Changing a nanobody against Archaeoglobus Nmd3

The target is the Nmd3 N-terminal domain-containing protein from Archaeoglobus, shown here as what may be one domain: MKANSVKHPAIIQLRGEVGDRVEEVLKIVEKTCSDFEVENDDGVNIYVSDVNEARKVISKIKRVARVSVKMSTKYAGLRRGRVRTLFVYCVRFGYDN

The starting binder is this nanobody, numbered sequentially like the target: QVQLQESGGGLVQAGGSLRLSCAASGNISSMIFMGWYRQAPGKEREFVASISTYGLTKYADSVKGRFTISRDNAKNTVYLQMNSLKPEDTAVYYCAVGKIWSRRRGQPPDYWGQGTQVTVSS

Predicted structure:
Amino acid sequence: MKANSVKHPAIIQLRGEVGDRVEEVLKIVEKTCSDFEVENDDGVNIYVSDVNEARKVISKIKRVARVSVKMSTKYAGLRRGRVRTLFVYCVRFGYDN
Amino acid sequence: QVQLQESGGGLVQAGGSLRLSCAASGNISSMIFMGWYRQAPGKEREFVASISTYGLTKYADSVKGRFTISRDNAKNTVYLQMNSLKPEDTAVYYCAVGKIWSRRRGQPPDYWGQGTQVTVSS
Repeated sequence: MKANSVKHPAIIQLRGEVGDRVEEVLKIVEKTCSDFEVENDDGVNIYVSDVNEARKVISKIKRVARVSVKMSTKYAGLRRGRVRTLFVYCVRFGYDN
Repeated sequence: QVQLQESGGGLVQAGGSLRLSCAASGNISSMIFMGWYRQAPGKEREFVASISTYGLTKYADSVKGRFTISRDNAKNTVYLQMNSLKPEDTAVYYCAVGKIWSRRRGQPPDYWGQGTQVTVSS
């Protein structure tokens, strides 16, 4: 069953030469986010319940690793007349600056 | 198409210890967590502990400080060290695996083992 985008409006995707850094990133996520889910679907996906918490995680990753970050948005449906947006942050490891 | 084999259950006196093991085989590459659930007679199956392939752990409040979950990723094996056992811990313990690990939400595992009996006598 896929994560419910209403409850997890932000996705952090770990891509590229991630290697052993997944554990390091998940420690950052655990300390920063009140709720999250993890899956590995041809790459690690981290579903976060708060977009601001996701942005804090990305900031912390940048302090400890060289990454490129691409943000995109997806329409995630309509609830009570309001457009819901899914924020996707693709974090690619192994980039030389 | 996933097989889970539990071992290590048995009879133990209150205050004692047991170590459960569960080996997973088959098509397990997409499984993100392994864990333990238990079911006492006449009760609903309840969560005990889980560990992700990346070392994230989660415990039921009733077992925190007494039980420790660990895993050997090379062997696809999870262990549950159960210390300071109480009669209330008596149950069938089921190994489980799943594709999504959630910090707060209980999602059903995708596969279950056959279960191993743990009996704690006074």

All the structures and binding effects we discuss are computed rather than measured.

We begin with Y54S+R105S, which is predicted to be unfavorable for binding. In the starting design, our baseline, the binder's Y54 in CDR2 rests against the target's V22, L26 and V44 and hydrogen bonds to N40. The binder's R105, in CDR3, forms a salt bridge with the target's E37, though it sits near the like charge of K7. With two serines, the model cannot place the binder reliably. Losing a ring from a hydrophobic patch seems costly, but either change could be responsible. We keep the baseline.

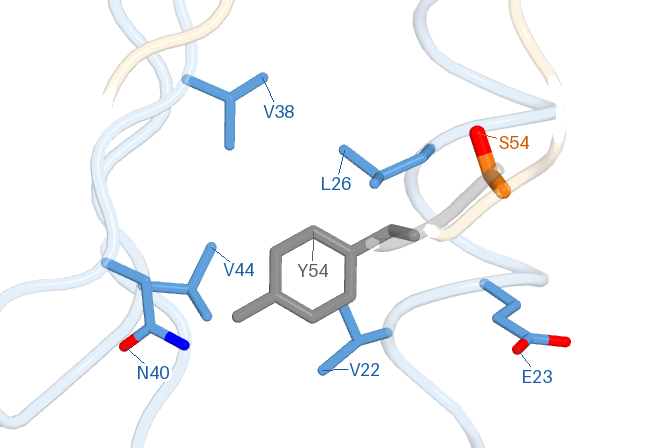
Y54S beside target V22, L26, N40 and V44, with the old side chain gray, the new one orange and target residues blue. Here and below, any dashes link polar atoms that lie close in one sampled model; the description keeps to bonds found in a majority of the models.

For W101F+R105E, both in CDR3, the predicted effect on binding is about nil. The binder's F101 keeps the backbone hydrogen bond to the target's V38 but gives up tryptophan's contact with F36. Binder E105 now pairs with the target's K7, at the price of lying near the acidic D35, and the target's E37 loses both its salt bridge and a hydrogen bond from binder Q107. Gains and losses may cancel. Neither change is kept.

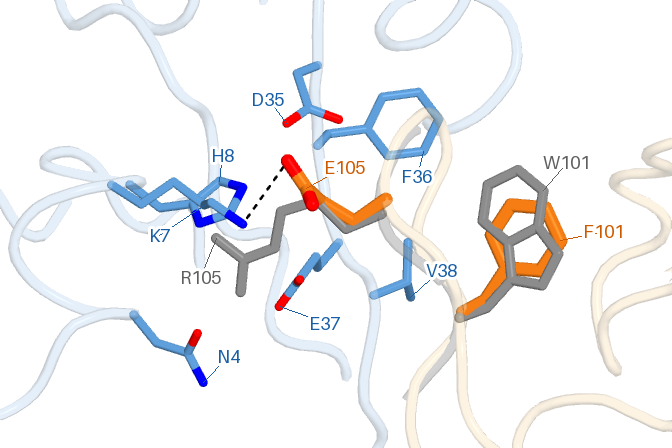
R105E and W101F, with target K7, D35, F36, E37 and V38.

The K99L+R103N variant is predicted to gain affinity. At binder position 103, in CDR3, arginine makes a salt bridge with the target's E30 and a backbone hydrogen bond with F36. Asparagine gives up the bridge but hydrogen bonds to the target backbone at S34 and F36, still lying against F36. A short amide plausibly suits this exposed stretch of backbone. Binder residue 99 only grazes the target, as lysine or leucine.

The neighbors adjust too. Binder W101 shifts its packing from the target's F36 to V38, binder L56 leaves F36, binder R104 gains a salt bridge to the target's D35, and binder S30 hydrogen bonds to the backbone of the target's N40. We cannot divide the credit, and both changes enter the baseline.

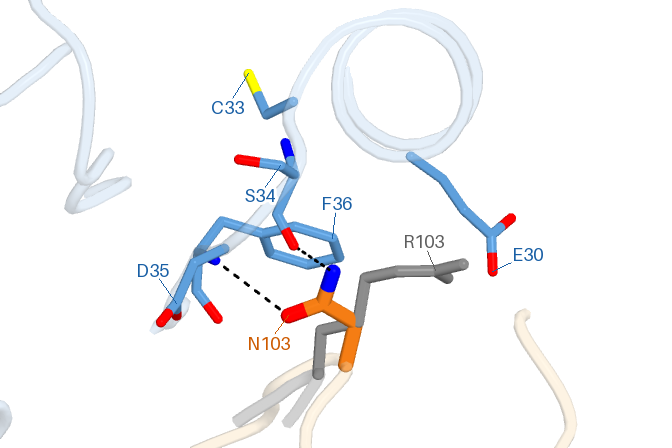
R103N, with target E30, S34, D35 and F36.

Next comes I32L+N103Y, which is computed to be strongly unfavorable. In the baseline, the binder's I32 in CDR1 sits against V38 and E39 on a target strand, while binder N103 holds the backbone at the target's S34 and F36. The variant has no dependable pose. Tyrosine may be too bulky to do the amide's job, although leucine also reshapes the contact at 32. The baseline stays.

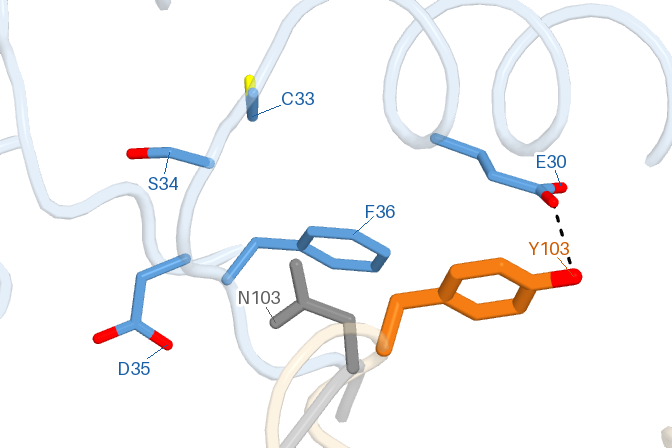
N103Y, with target E30, S34, D35 and F36.

With I100R+N103Y, predicted binding shows a large decrease. The binder's I100, in CDR3, normally lies against the target's E37, and you might expect arginine to welcome an acidic neighbor. Yet we again get no trustworthy complex. N103Y is common to this step and the previous one, which makes it a suspect, but it has not been tried alone. We drop the pair.

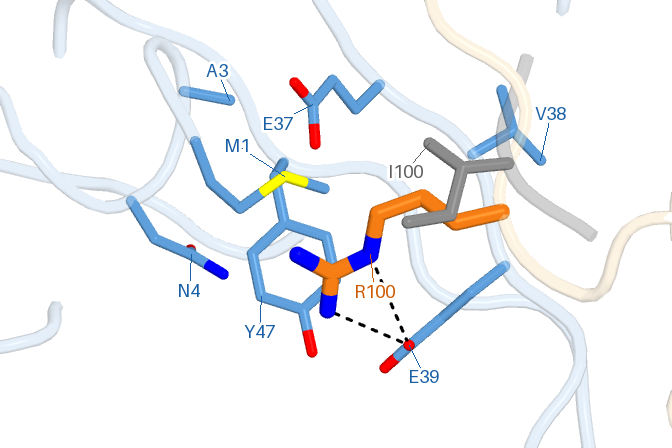
I100R, with target residues including E37, V38 and E39.

The I32D+D110S variant is expected to lose a great deal of affinity, and its position on the target is uncertain. The binder's D110, in CDR3, only brushes the target's M1, whereas binder I32 is seated on the target's V38 and E39. Aspartate there would put a charge against a hydrophobic valine and beside another acid. That is the likelier explanation, though the pair does not prove it. The baseline is unchanged.

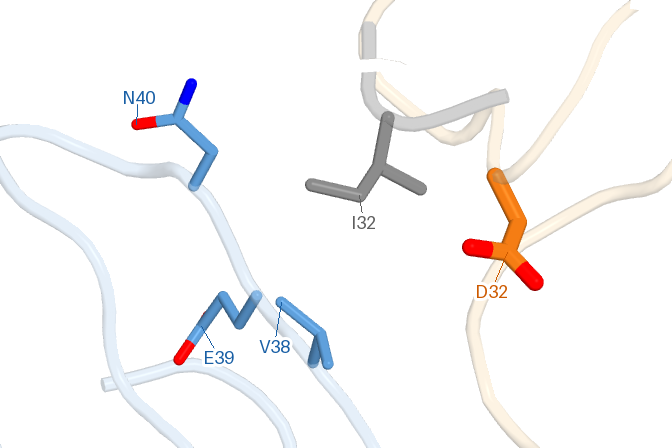
I32D, with target V38, E39 and N40.

Now take S102V on its own, which is modelled as unfavorable. This CDR3 residue of the binder lies against the target's E37 both before and after, so the contacts do not explain the loss. Perhaps a small polar side chain is more comfortable beside glutamate than a branched, greasy one. Serine stays.

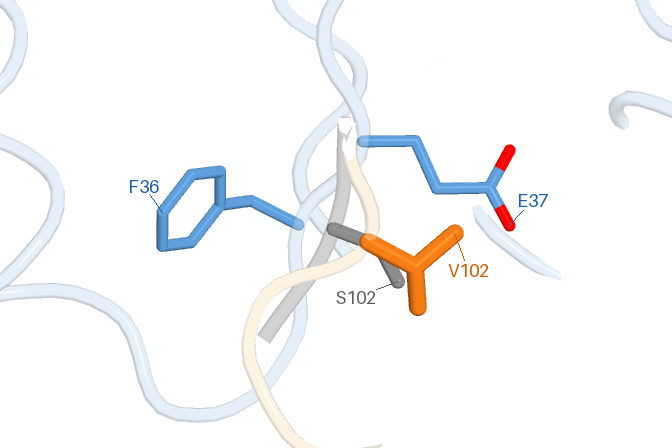
S102V, with target F36 and E37.

For I32Y, the prediction is a large decrease in binding. Isoleucine's fit against the target's V38 and E39 gives way to a complex that the model cannot settle. Because this is a single change, we can attribute the loss to binder position 32. The space probably suits a compact aliphatic group better than a long aromatic ring, and we retain isoleucine.

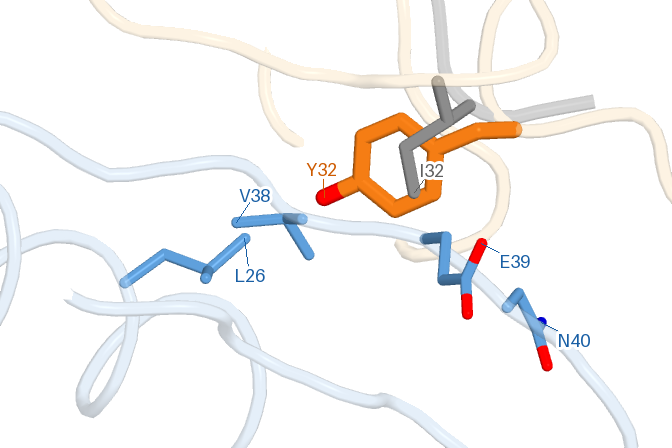
I32Y, with target L26, V38, E39 and N40.

The R104G variant is predicted to keep roughly the same affinity. The binder's R104, in CDR3, forms salt bridges with the target's D35 and E37. Glycine makes no lasting contact, and binder S102 also comes away from the target's E37. So attractive-looking salt bridges can be dispensable, perhaps because water competes for exposed charges, or because glycine's flexibility compensates. With no gain, R104 remains in the baseline.

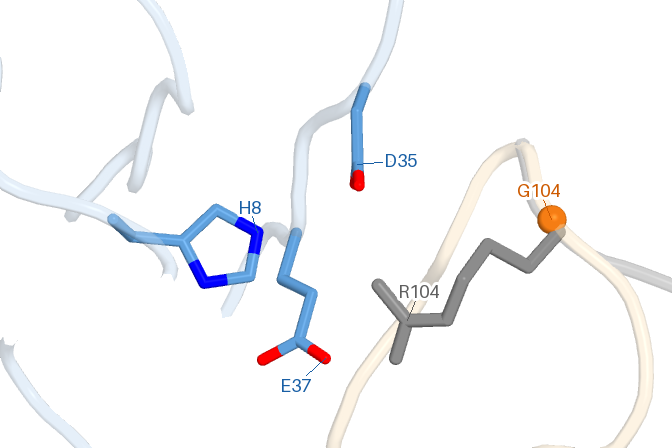
R104G, with target H8, D35 and E37.

Our next step, I32V+N103D, is predicted to be unfavorable. The smaller binder V32 contacts the target's E39 and N40 and no longer rests on V38. Binder D103 still touches the target's F36, but the hydrogen bonds to the backbone of S34 and F36 are gone, and its charge lies near the target's D35. Aspartate has asparagine's shape without its side-chain hydrogen bond donor, which may matter here. Binder S102 also loses contact with the target's E37. Either change could account for the loss, and neither is kept.

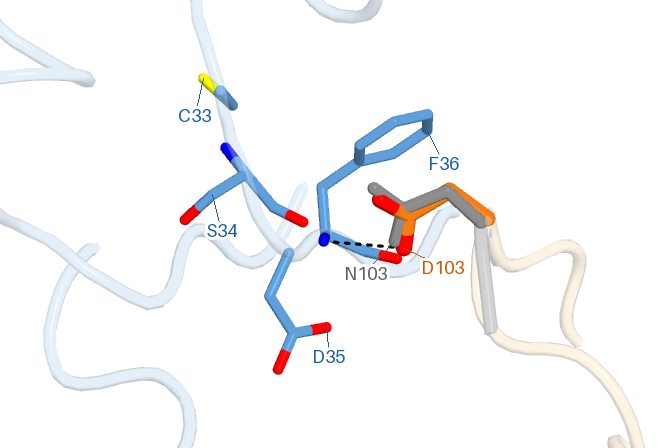
N103D, with target S34, D35 and F36.

For Y54H+I100H, computed binding falls sharply. In the baseline, binder Y54 covers V22, E23 and L26 on the target's helix and hydrogen bonds to N40, while binder I100 lies against the target's E37. With histidine at both, no convincing pose emerges. Histidine is shorter and more polar than tyrosine and may not span helix and strand, but the change at 100 could matter as much. We stay with the baseline.

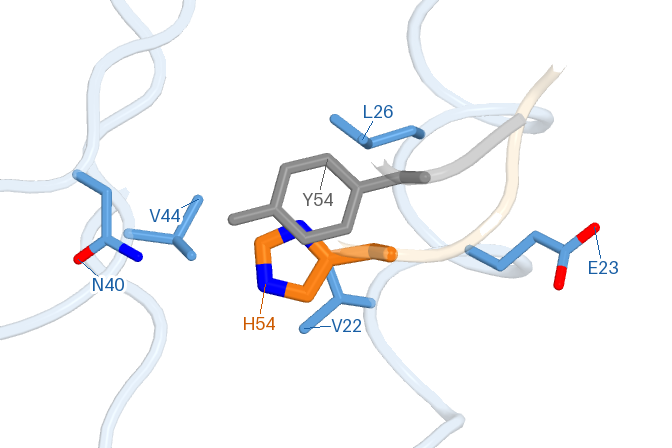
Y54H, with target V22, E23, L26, N40 and V44.

The S30H+K58R variant is expected to gain affinity. In CDR1, the binder's H30 preserves serine's hydrogen bond to the backbone of the target's N40 and adds contact with D41. In CDR2, binder K58 has no persistent partner, but R58 forms a salt bridge with the target's E30, the acid that binder R103 engaged at the start. Arginine's longer reach may make this possible. Binder L56 also picks up contact with the target's K27. Both changes plausibly contribute, and together they make the new baseline.

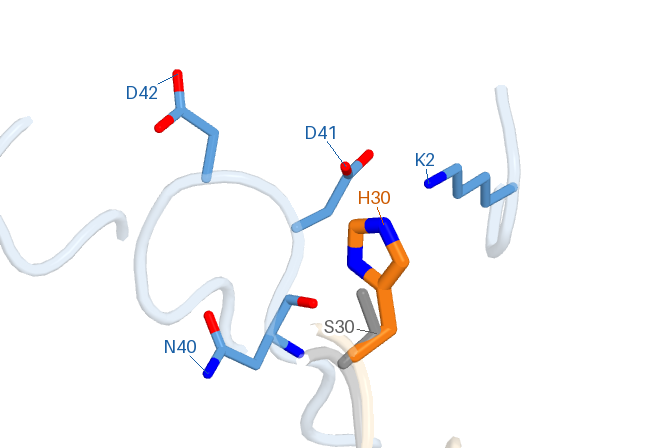
S30H, with target K2, N40, D41 and D42.

Against that baseline, I32L+S102D is modelled as unfavorable. Binder L32 keeps contact with the target's V38 and E39 and extends to N40, so leucine can be accommodated. Binder D102, however, puts a negative charge against the target's E37. Nearby, binder N103 loses its hydrogen bond to the target's F36, and binder R104 loses its salt bridge to D35 and its packing on E37, although binder I100 gains contact with E39. Repulsion that unsettles CDR3 is a reasonable reading, without clearing leucine. We discard both.

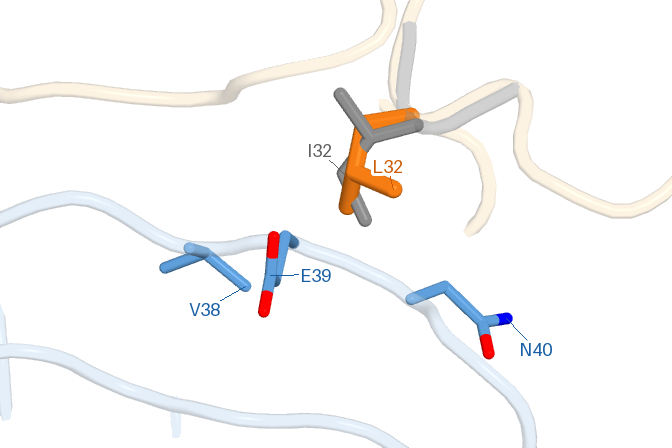
I32L, with target V38, E39 and N40.

With I32P alone, predicted binding decreases greatly. Where the binder's isoleucine lies against the target's V38 and E39, proline only skims V38. Its ring has less reach and constrains the backbone, so it may both leave a gap and distort CDR1. Isoleucine stays.

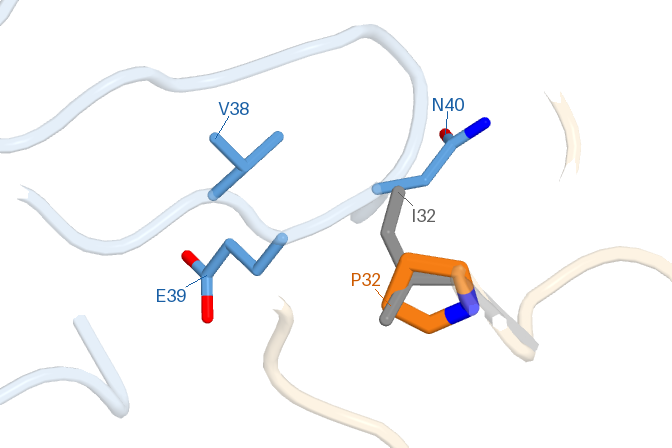
I32P, with target V38, E39 and N40.

The R105E variant is predicted to gain affinity. We have seen this change paired with W101F, to no net effect, but here it stands alone on a different baseline. Neither arginine nor glutamate at binder position 105 now holds a steady contact with the target, so contacts do not explain the gain. An effect on the loop's shape or on longer-range electrostatics is possible. E105 joins the baseline.

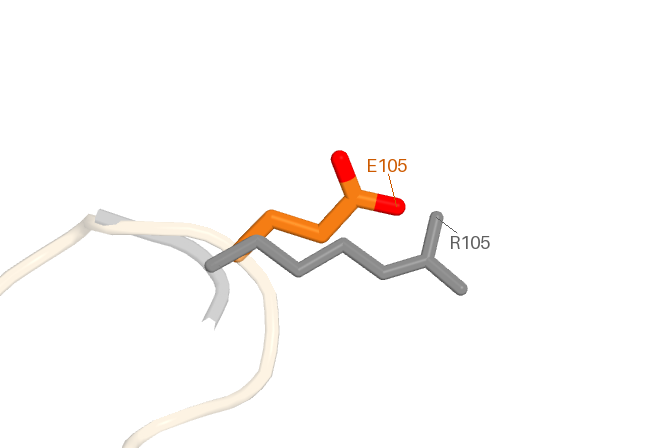
R105E, with no target residue close enough to be drawn.

Then H30S+R104S is computed to be strongly unfavorable. Binder S30 keeps the hydrogen bond to the backbone of the target's N40 but loses the contact with D41. Binder R104, near the target's K7, lies against E37 and forms a salt bridge with it, whereas serine has no stable contact. Binder L56 also leaves the target's E23, and binder W101 loses a hydrogen bond to the target's E30. The earlier tolerance of R104G might point toward H30, but serine is not glycine and the baseline has moved, so we cannot single out either change. Both are set aside.

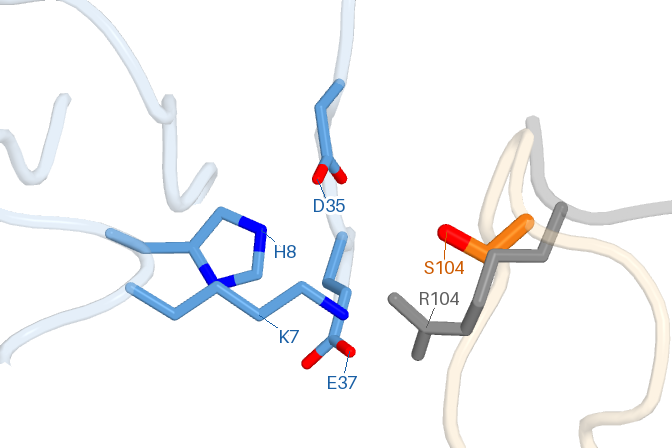
R104S, with target K7, H8, D35 and E37.

The best design therefore carries S30H+K58R+K99L+R103N+R105E. It is predicted to bind far better than the start, with a confidently modelled interface.

Here is its sequence: QVQLQESGGGLVQAGGSLRLSCAASGNISHMIFMGWYRQAPGKEREFVASISTYGLTRYADSVKGRFTISRDNAKNTVYLQMNSLKPEDTAVYYCAVGLIWSNREGQPPDYWGQGTQVTVSS

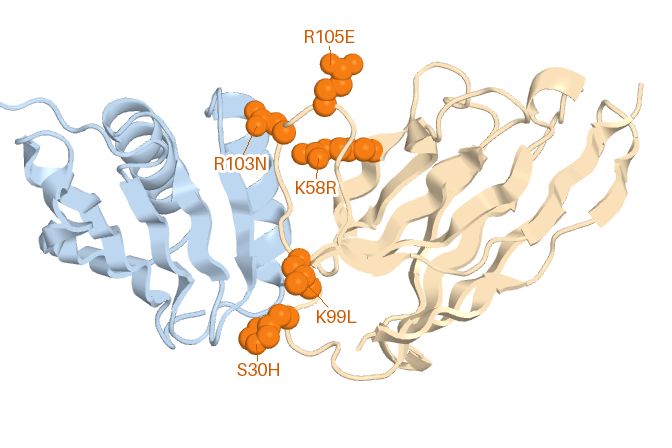
The final complex, with the target pale blue, the binder pale orange and the side chains that differ from the start as orange spheres.

So what does this target want? The predictions favor a binder that follows its strand from F36 to N40 and covers the neighboring helix. Along the strand, they favor isoleucine at binder position 32 against the target's V38 and E39, and a small polar serine at 102 beside the target's E37. Binder I100 also lies on E37, while W101 bonds to the backbone of the target's V38 and reaches E30. At 103, the preferred design has a neutral amide that hydrogen bonds to the target backbone at S34 and F36.

On the helix, the favored design keeps binder Y54 over the target's V22, E23 and L26, with binder L56 alongside and R58 paired with the target's E30. Binder H30 extends the interface to the target's D41. It also retains R104 by the target's E37 and has glutamate at 105, whose predicted benefit is unexplained. Many of these preferences rest on paired changes and are tentative.

The clearest things to avoid, by these predictions, are tyrosine or proline at binder position 32 and valine at 102. With less certainty, they also argue against acids at 32, 102 and 103, where the target's own acids are close, against a bulky ring at 103, and against shrinking Y54.